The surface that the binder covered took in the edge and face of a β-sheet, the neighbouring helices and the loops between them. It belonged to a Chlamydiota protein of the polyketide cyclase/dehydrase and lipid transport family, and the 69-residue minibinder met it with one strand and two helices. Every structure and outcome here was predicted by computer, and none was measured.

The target: MRIIKHTVETKATPMQIWKLWEDVENWKKWDLEIELSQIDGPFQTGTTGCTKFVGTSLFKTLLTQVEPLKLVVQEAYLSFAKVISYQSMSQVAGKTQVTFQVEICGPLSFFFACMIGRFIRKKIPIEMEEMLKKVEALE

The starting binder, and the first lead: QKESIEFYDDGSPEAEAAADLFESLMNSEDPEIGSFFRDLHQNVVLPIYRQALRRRRQARLILELGRSN

In silico complex, binder last:
Amino acid sequence: MRIIKHTVETKATPMQIWKLWEDVENWKKWDLEIELSQIDGPFQTGTTGCTKFVGTSLFKTLLTQVEPLKLVVQEAYLSFAKVISYQSMSQVAGKTQVTFQVEICGPLSFFFACMIGRFIRKKIPIEMEEMLKKVEALE
Amino acid sequence: QKESIEFYDDGSPEAEAAADLFESLMNSEDPEIGSFFRDLHQNVVLPIYRQALRRRRQARLILELGRSN
């Protein structure tokens, strides 16, 4: 079941974006919840790896599909859940369209999704309020 | 630039009841049941949520790269 789909349009080039995606060990530089992220070989289909978020257990990953400058699919293996992450890009009217999608598979996926949906509902209104306060302070 | 975000947001009574049940099990008087569901929350629910936040942070970084082009 799909948890998130996030699409952006950017003037960033496919190569600029690809360099971010393939530099797995440096993801922690822009995502401070990552304690460790690594792969056990080249950035290609079939390469295993692992990720650890701060305060949680390490989990194993697999790059199931790597199409340079186009698509990365990664699976993460958690207790009673497989998480599938899709990252794709295409050219639209001289700009790059980038799409992220995250899916959960497994016997408890509905319960996990409901808990995640509750977090998102509580967190998004707070973030919107904080952004609006910053805008009002500038006026 | 254009941006769209679609989250799983099933605000149905069934989804809220499922989330309430999960939280109730985390707080079970049975220490084995409570421990099992707190572990699932910490080591499954939170990592999935954080993977979704990573995508949001990456999207922001990509938009910033585009502004310097």

Each trial edited the current lead and was compared with it. Edited residues were always the binder's, and the partners they touched were the target's.

Trial 1 combined Lys2→Asn, Phe22→Met, Val44→Leu and Arg55→Lys. Arg55, on the second helix, had hydrogen-bonded to target Ser85 and Gln87, while the others touched Glu9, Phe112 and Met115, and the Leu78 region, respectively. Predicted affinity decreased. Lys55 lost Ser85 and the other three each shed a contact, so small losses may have added up.

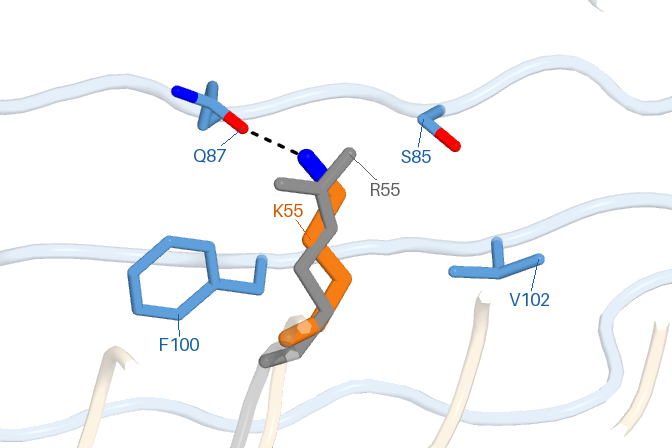
Arg55→Lys beside target Ser85, Gln87 and Phe100, with the old side chain gray, the new one orange and target residues blue. Dashes in these pictures mark polar contacts in a single prediction; the description keeps to bonds found in a majority of the models.

Trial 2 made Glu6→Asp in the strand and Glu23→Lys in the first helix, where the glutamates formed salt bridges with target Arg2 and Arg118. Predicted affinity held steady. Asp6 kept its bridge and backbone bond, while Lys23 lost steady contact, suggesting that the bridge from position 23 was dispensable.

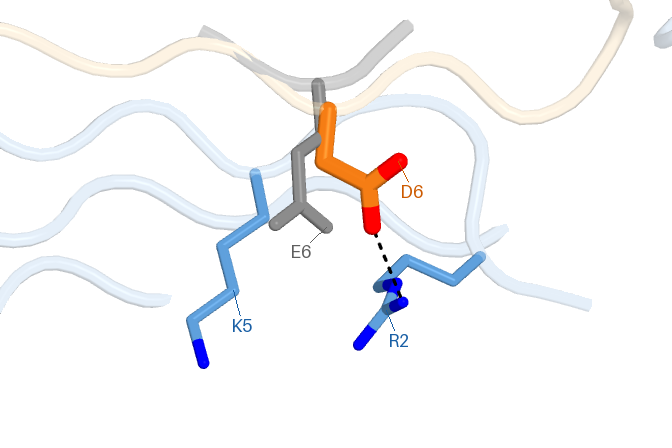
Glu6→Asp beside target Arg2 and Lys5.

In trial 3, Phe22→Met came with Arg54→Gln, whose arginine lay against target Trp27, Trp30 and Asp31. There was little change in predicted affinity. Met22 gave up Phe112 and Gln54 gave up Trp27, apparently both affordable losses.

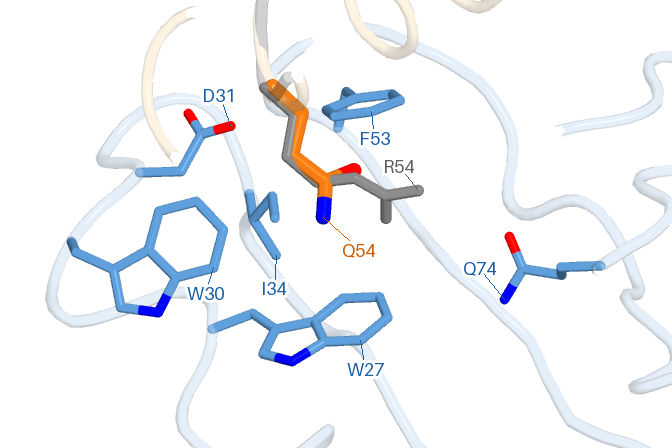
Arg54→Gln near target Trp27, Trp30 and Asp31.

Trial 4 brought Phe7→Lys, Ile48→Leu and Leu65→Lys. Phe7 had nestled among target Ile4, Ile120 and Ile124, Ile48 among Leu78, Val83, Ile104 and Ile116, and Leu65 against Leu20. The result was a decrease in predicted affinity. Leu48 and Lys65 still packed, but Lys7 only grazed the target. Putting a charge among isoleucines was a plausible cost.

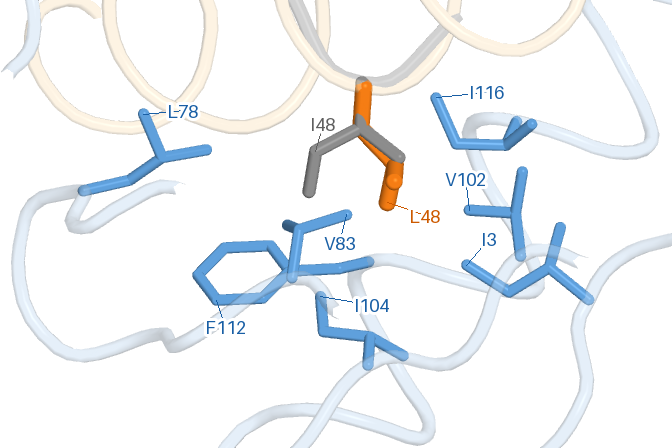
Ile48→Leu among target Leu78, Val83, Ile104 and Ile116.

Trial 5 paired Asn43→Gln, at a hydrogen bond to target Ser57, with Ile48→Val in that hydrophobic cluster. Predicted affinity stayed about level. Gln43 preserved the hydrogen bonds, and Val48 reached only Ile116, so the cluster seemed to tolerate looser filling.

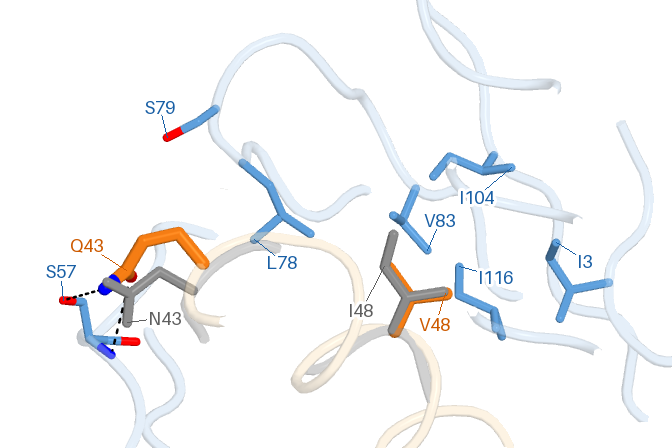
Ile48→Val and Asn43→Gln with target Ser57, Val83 and Ile116.

Trial 6 introduced Glu3→Leu, Ser4→Asp, Val44→Leu and Arg54→Met. The strand residues Glu3 and Ser4 had hydrogen-bonded to target His6 and Thr7, while Val44 touched Leu78 and Arg54 the two tryptophans. Predicted affinity fell. Both helix replacements still packed, but both strand bonds vanished, as did binder Lys2's bond to target Glu9. Frayed strand pairing was the likely reason.

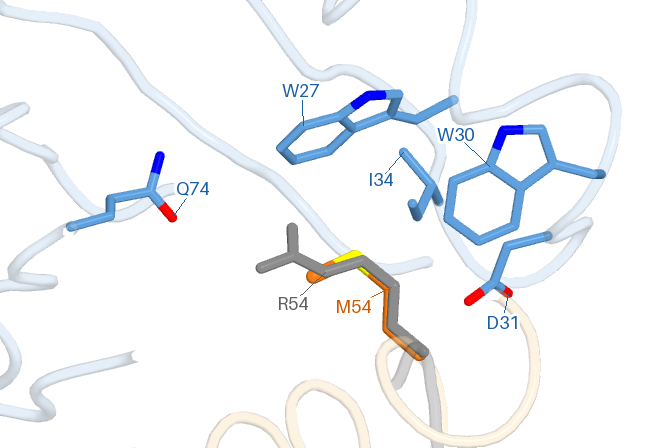
Arg54→Met near target Trp27, Trp30 and Ile34.

Trial 7 changed the region after the strand with Tyr8→Phe, Asp9→Glu, Gly11→Asn and Ala15→Ser. Only Tyr8 had firm contacts, with target Met1, Ile3 and Ala113. Predicted affinity hardly moved. Phe8 kept them all, suggesting that the hydroxyl was unnecessary, and the others stayed peripheral.

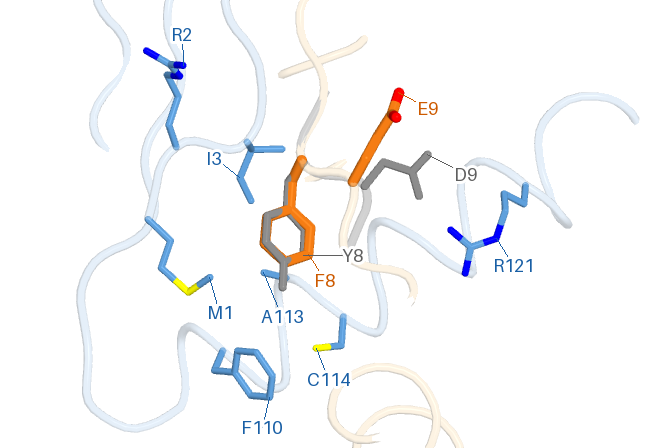
Tyr8→Phe and Asp9→Glu near target Met1, Ile3, Ala113 and Arg121.

Trial 8 made Asp9→Gly, Glu23→Arg, Gln58→Trp and Gly66→Glu. Asp9 and Gly66 had little contact, Glu23 paired with target Arg118, and Gln58 hydrogen-bonded to Trp21 while resting on Trp30 and Phe100. Predicted affinity decreased sharply. Trp58 retained only Trp30, and Arg23 set a positive charge near Arg118. Since lysine had been tolerated at 23, the bulky tryptophan was the stronger suspect, though it was never tested alone.

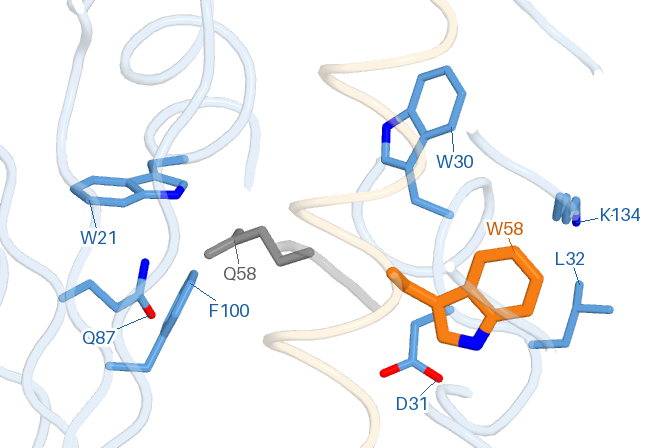
Gln58→Trp near target Trp21, Trp30 and Phe100.

Trial 9 tried Ile5→Leu, Arg50→Met, Leu53→Tyr and Arg55→Trp. Ile5 lay on target Ile4 and His6, Arg50 bridged to Glu33, Leu53 brushed it, and Arg55 bonded to Ser85 and Gln87. The design came out about even in predicted affinity. Met50 lost the bridge, while Trp55 packed across Ser85, Gln87, Phe100 and Val102, perhaps offsetting the lost polar bonds.

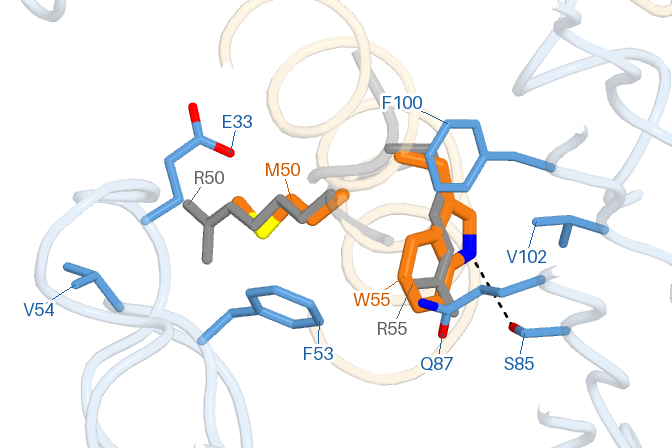
Arg55→Trp and Arg50→Met with target Glu33, Phe53, Phe100 and Val102.

Trial 10 paired Phe7→Tyr, among the target's isoleucines, with Arg57→Lys, whose arginine bridged to Asp31 and Glu33. Predicted affinity increased, and this became the current lead. Tyr7 kept the ring's contacts, Lys57 kept Asp31 and traded Glu33 for packing on Trp30, and binder Arg54 gained a hydrogen bond to target Gln74. A better fit around Trp30 may have helped, but the two edits were not separated.

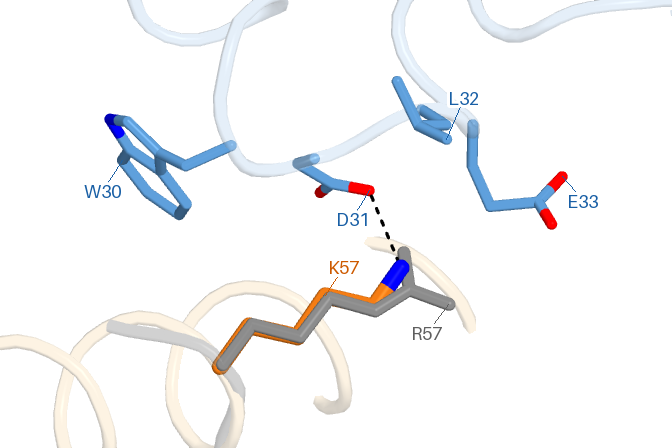
Arg57→Lys beside target Trp30, Asp31 and Glu33.

Trial 11 combined Gln1→Asp, Asp9→Phe, His41→Arg and Arg55→Phe. Gln1 skimmed target Glu9, Asp9 by now bridged to Arg121, His41 touched Phe119, and Arg55 still bonded to Ser85 and Gln87. Predicted affinity rose, and all four edits were carried forward. Phe9 settled on Met1, Ile3, Phe110 and Ala113, and Phe55 covered Ser85, Gln87, Phe100 and Val102. Burying more nonpolar surface probably outweighed the lost polar bonds.

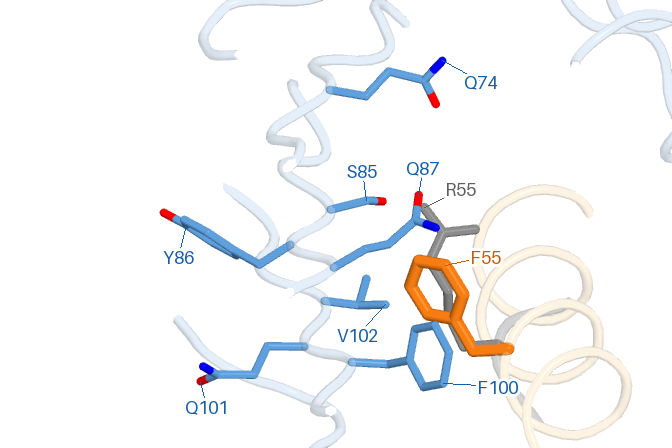
Arg55→Phe over target Ser85, Gln87, Phe100 and Val102.

Trial 12 made Phe22→Met, Ile48→Val, Phe55→Trp and Leu63→Tyr, at residues packed on target Phe112, Ile116, Val102 and Val8, respectively. A large decrease in predicted affinity followed. Trp55 shifted toward His6, leaving Ser85, Gln87 and Val102, and Tyr63 lost Val8. The first three replacements had each been tolerated earlier, so the cause may have been Tyr63 or the combination.

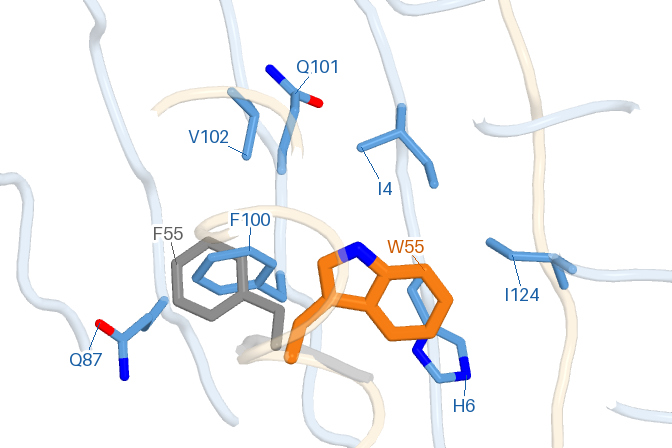
Phe55→Trp near target His6, Gln87, Phe100 and Val102.

Trial 13 introduced Glu6→Trp, Asp20→Tyr and Arg41→Gly. Glu6 had paired its backbone with target Lys5, Asp20 bridged to Arg118, and Arg41 lay on Phe119. Predicted affinity went down. All three interactions disappeared, Trp6 moved onto Ile120, and binder Lys2 and Glu3 lost their hydrogen bonds. The large ring may have drawn the strand out of alignment.

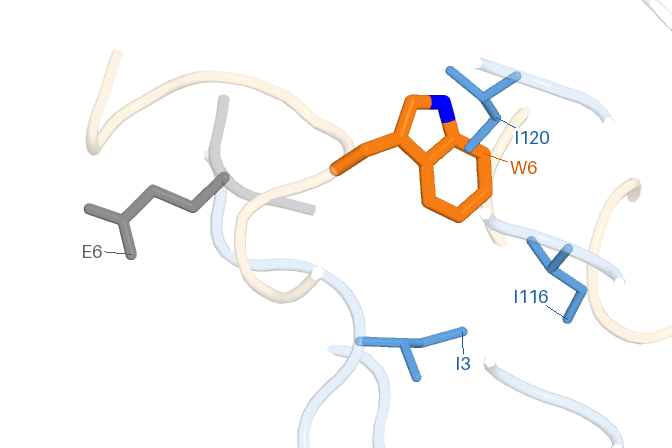
Glu6→Trp near target Ile3 and Ile120, with the old binder laid onto the new pose.

In trial 14, Phe9→Leu replaced the ring on target Met1 and Phe110, and Gly11→Arg replaced a residue that skimmed Arg121. Predicted affinity was essentially unchanged. Leu9 found Ile3, Gly117 and Ile120, so another hydrophobic side chain seemed to serve, even with Arg11 near a like charge.

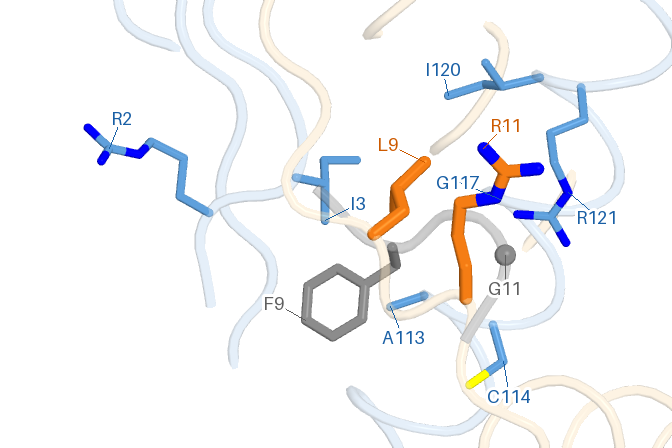
Phe9→Leu and Gly11→Arg near target Ile3, Ile120 and Arg121.

Trial 15 placed three valines, through Ile5→Val, Asp10→Val and Ala52→Val. Ile5 had touched target His6, Asp10 had grazed Arg121, and Ala52 had touched Ile4. Predicted affinity increased, making this the current lead. Val5 and Val52 both met Ile4, and Val10 packed on Gly117, Ile120 and Arg121. The added hydrophobic contact likely helped, though no single valine could be credited.

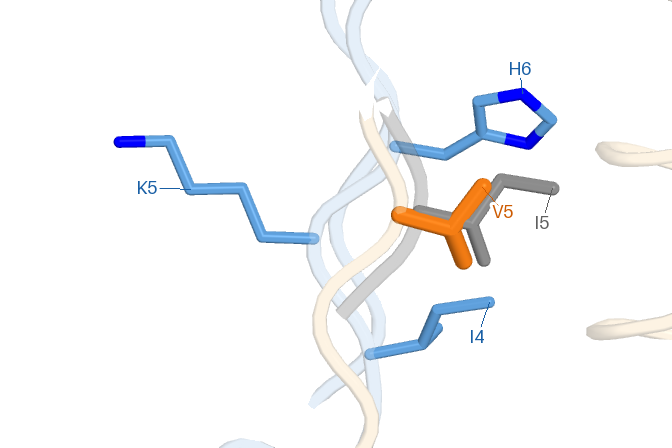
Ile5→Val beside target Ile4, Lys5 and His6.

Trial 16 paired Ala19→Glu, against target Arg118, with Arg50→Tyr, at the salt bridge to Glu33. Predicted affinity dropped. Tyr50 packed without the bridge, but that loss had been tolerated in trial 9. Glu19 added Met115 while binder Glu16 and Ala18 lost contacts, hinting that the larger side chain disturbed the first helix.

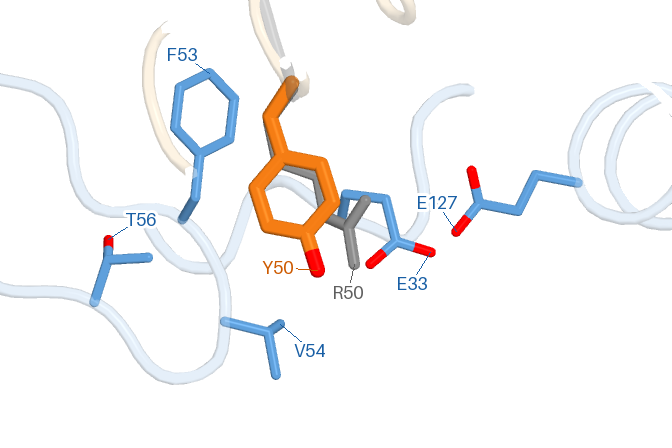
Arg50→Tyr beside target Glu33 and Phe53.

Trial 17 made Glu6→Phe and Tyr8→Arg, at residues whose backbones paired with target Lys5 and Ile3. This lowered predicted affinity. Phe6 turned to Ile3 and Ile120, Arg8 had no steady partner, and hydrogen bonds at the strand's start broke. As in trial 13, disrupted pairing was the probable cause.

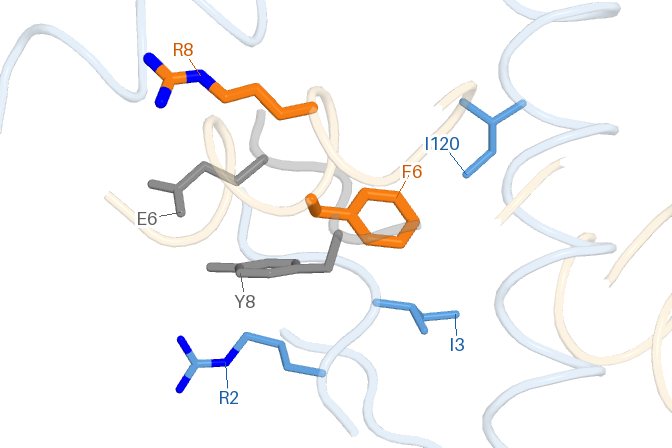
Glu6→Phe and Tyr8→Arg near target Arg2, Ile3 and Ile120, with the old binder laid onto the new pose.

Trial 18 brought Glu3→Pro, Glu6→Thr and Tyr7→Glu, where the old residues had engaged target His6, Lys5, and Ile4 with Ile120, respectively. Predicted affinity declined. Pro3 lost contact, Glu7 took over the bond to Lys5, and binder Phe9 paired with target Ile3. The strand appeared to have slipped by one residue, perhaps because proline lacks a backbone hydrogen-bond donor and glutamate suits isoleucines poorly.

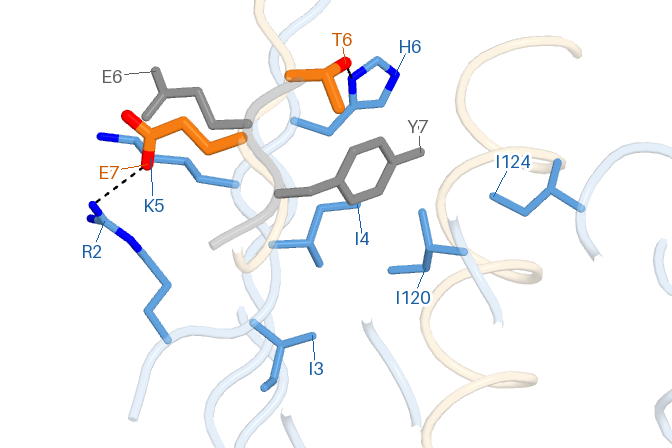
Tyr7→Glu and Glu6→Thr along target Arg2, Ile4, Lys5 and His6.

Trial 19 combined Glu6→Asp, Ala19→Glu, Phe36→Val and Gln51→Ser, at residues touching target Lys5, Arg118, Phe80 and Ser85, respectively. Predicted affinity decreased. Asp6 held its backbone bond and Glu19 gained a bridge to Arg121, but the shorter Val36 and Ser51 lost their partners, and binder Val10 left Gly117 and Ile120. Those losses probably outweighed the new bridge.

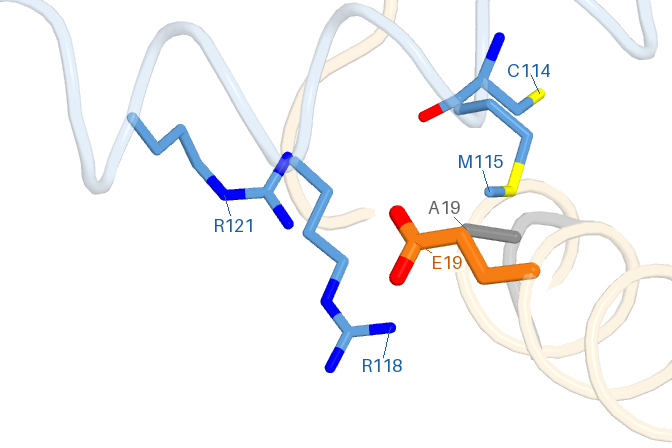
Ala19→Glu near target Cys114, Met115, Arg118 and Arg121.

The best design was the lead from trial 15, which also carried the edits of trials 10 and 11. Its modelled interface was confident, and its predicted affinity far exceeded that of the start.

The final binder: DKESVEYYFVGSPEAEAAADLFESLMNSEDPEIGSFFRDLRQNVVLPIYRQVLRFRKQARLILELGRSN

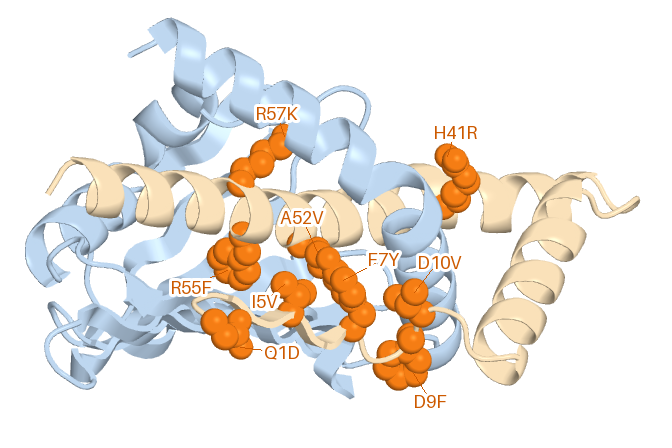
The final complex, with the target pale blue, the binder pale orange and side chains that differ from the start as orange spheres.

The predictions favored, most consistently, a binder strand paired in register with the target's first strand, from binder position 2 to 8. That went with a short or flexible acidic residue at 6 and aromatic rings at 7 and 8. They also favored hydrophobic side chains at 9 and 10 against the target's helix, and small branched ones at 5 and 52 against its Ile4.

On the binder's second helix, the preferred set was an aliphatic residue at 48, phenylalanine at 55 over target Phe100 and Val102, lysine at 57 beside Asp31, glutamine at 58 bonded to Trp21, and leucine at 63 on Val8. On the first helix, the best design kept alanine at 19 and acidic residues facing target Arg118, although individual salt bridges often seemed expendable.

The changes to avoid, all inferred from grouped edits, were proline at binder position 3, large rings at 6, 58 or 63, charges at 7 or 8, glutamate at 19, leucine at 44, and shortened side chains at 36 and 51.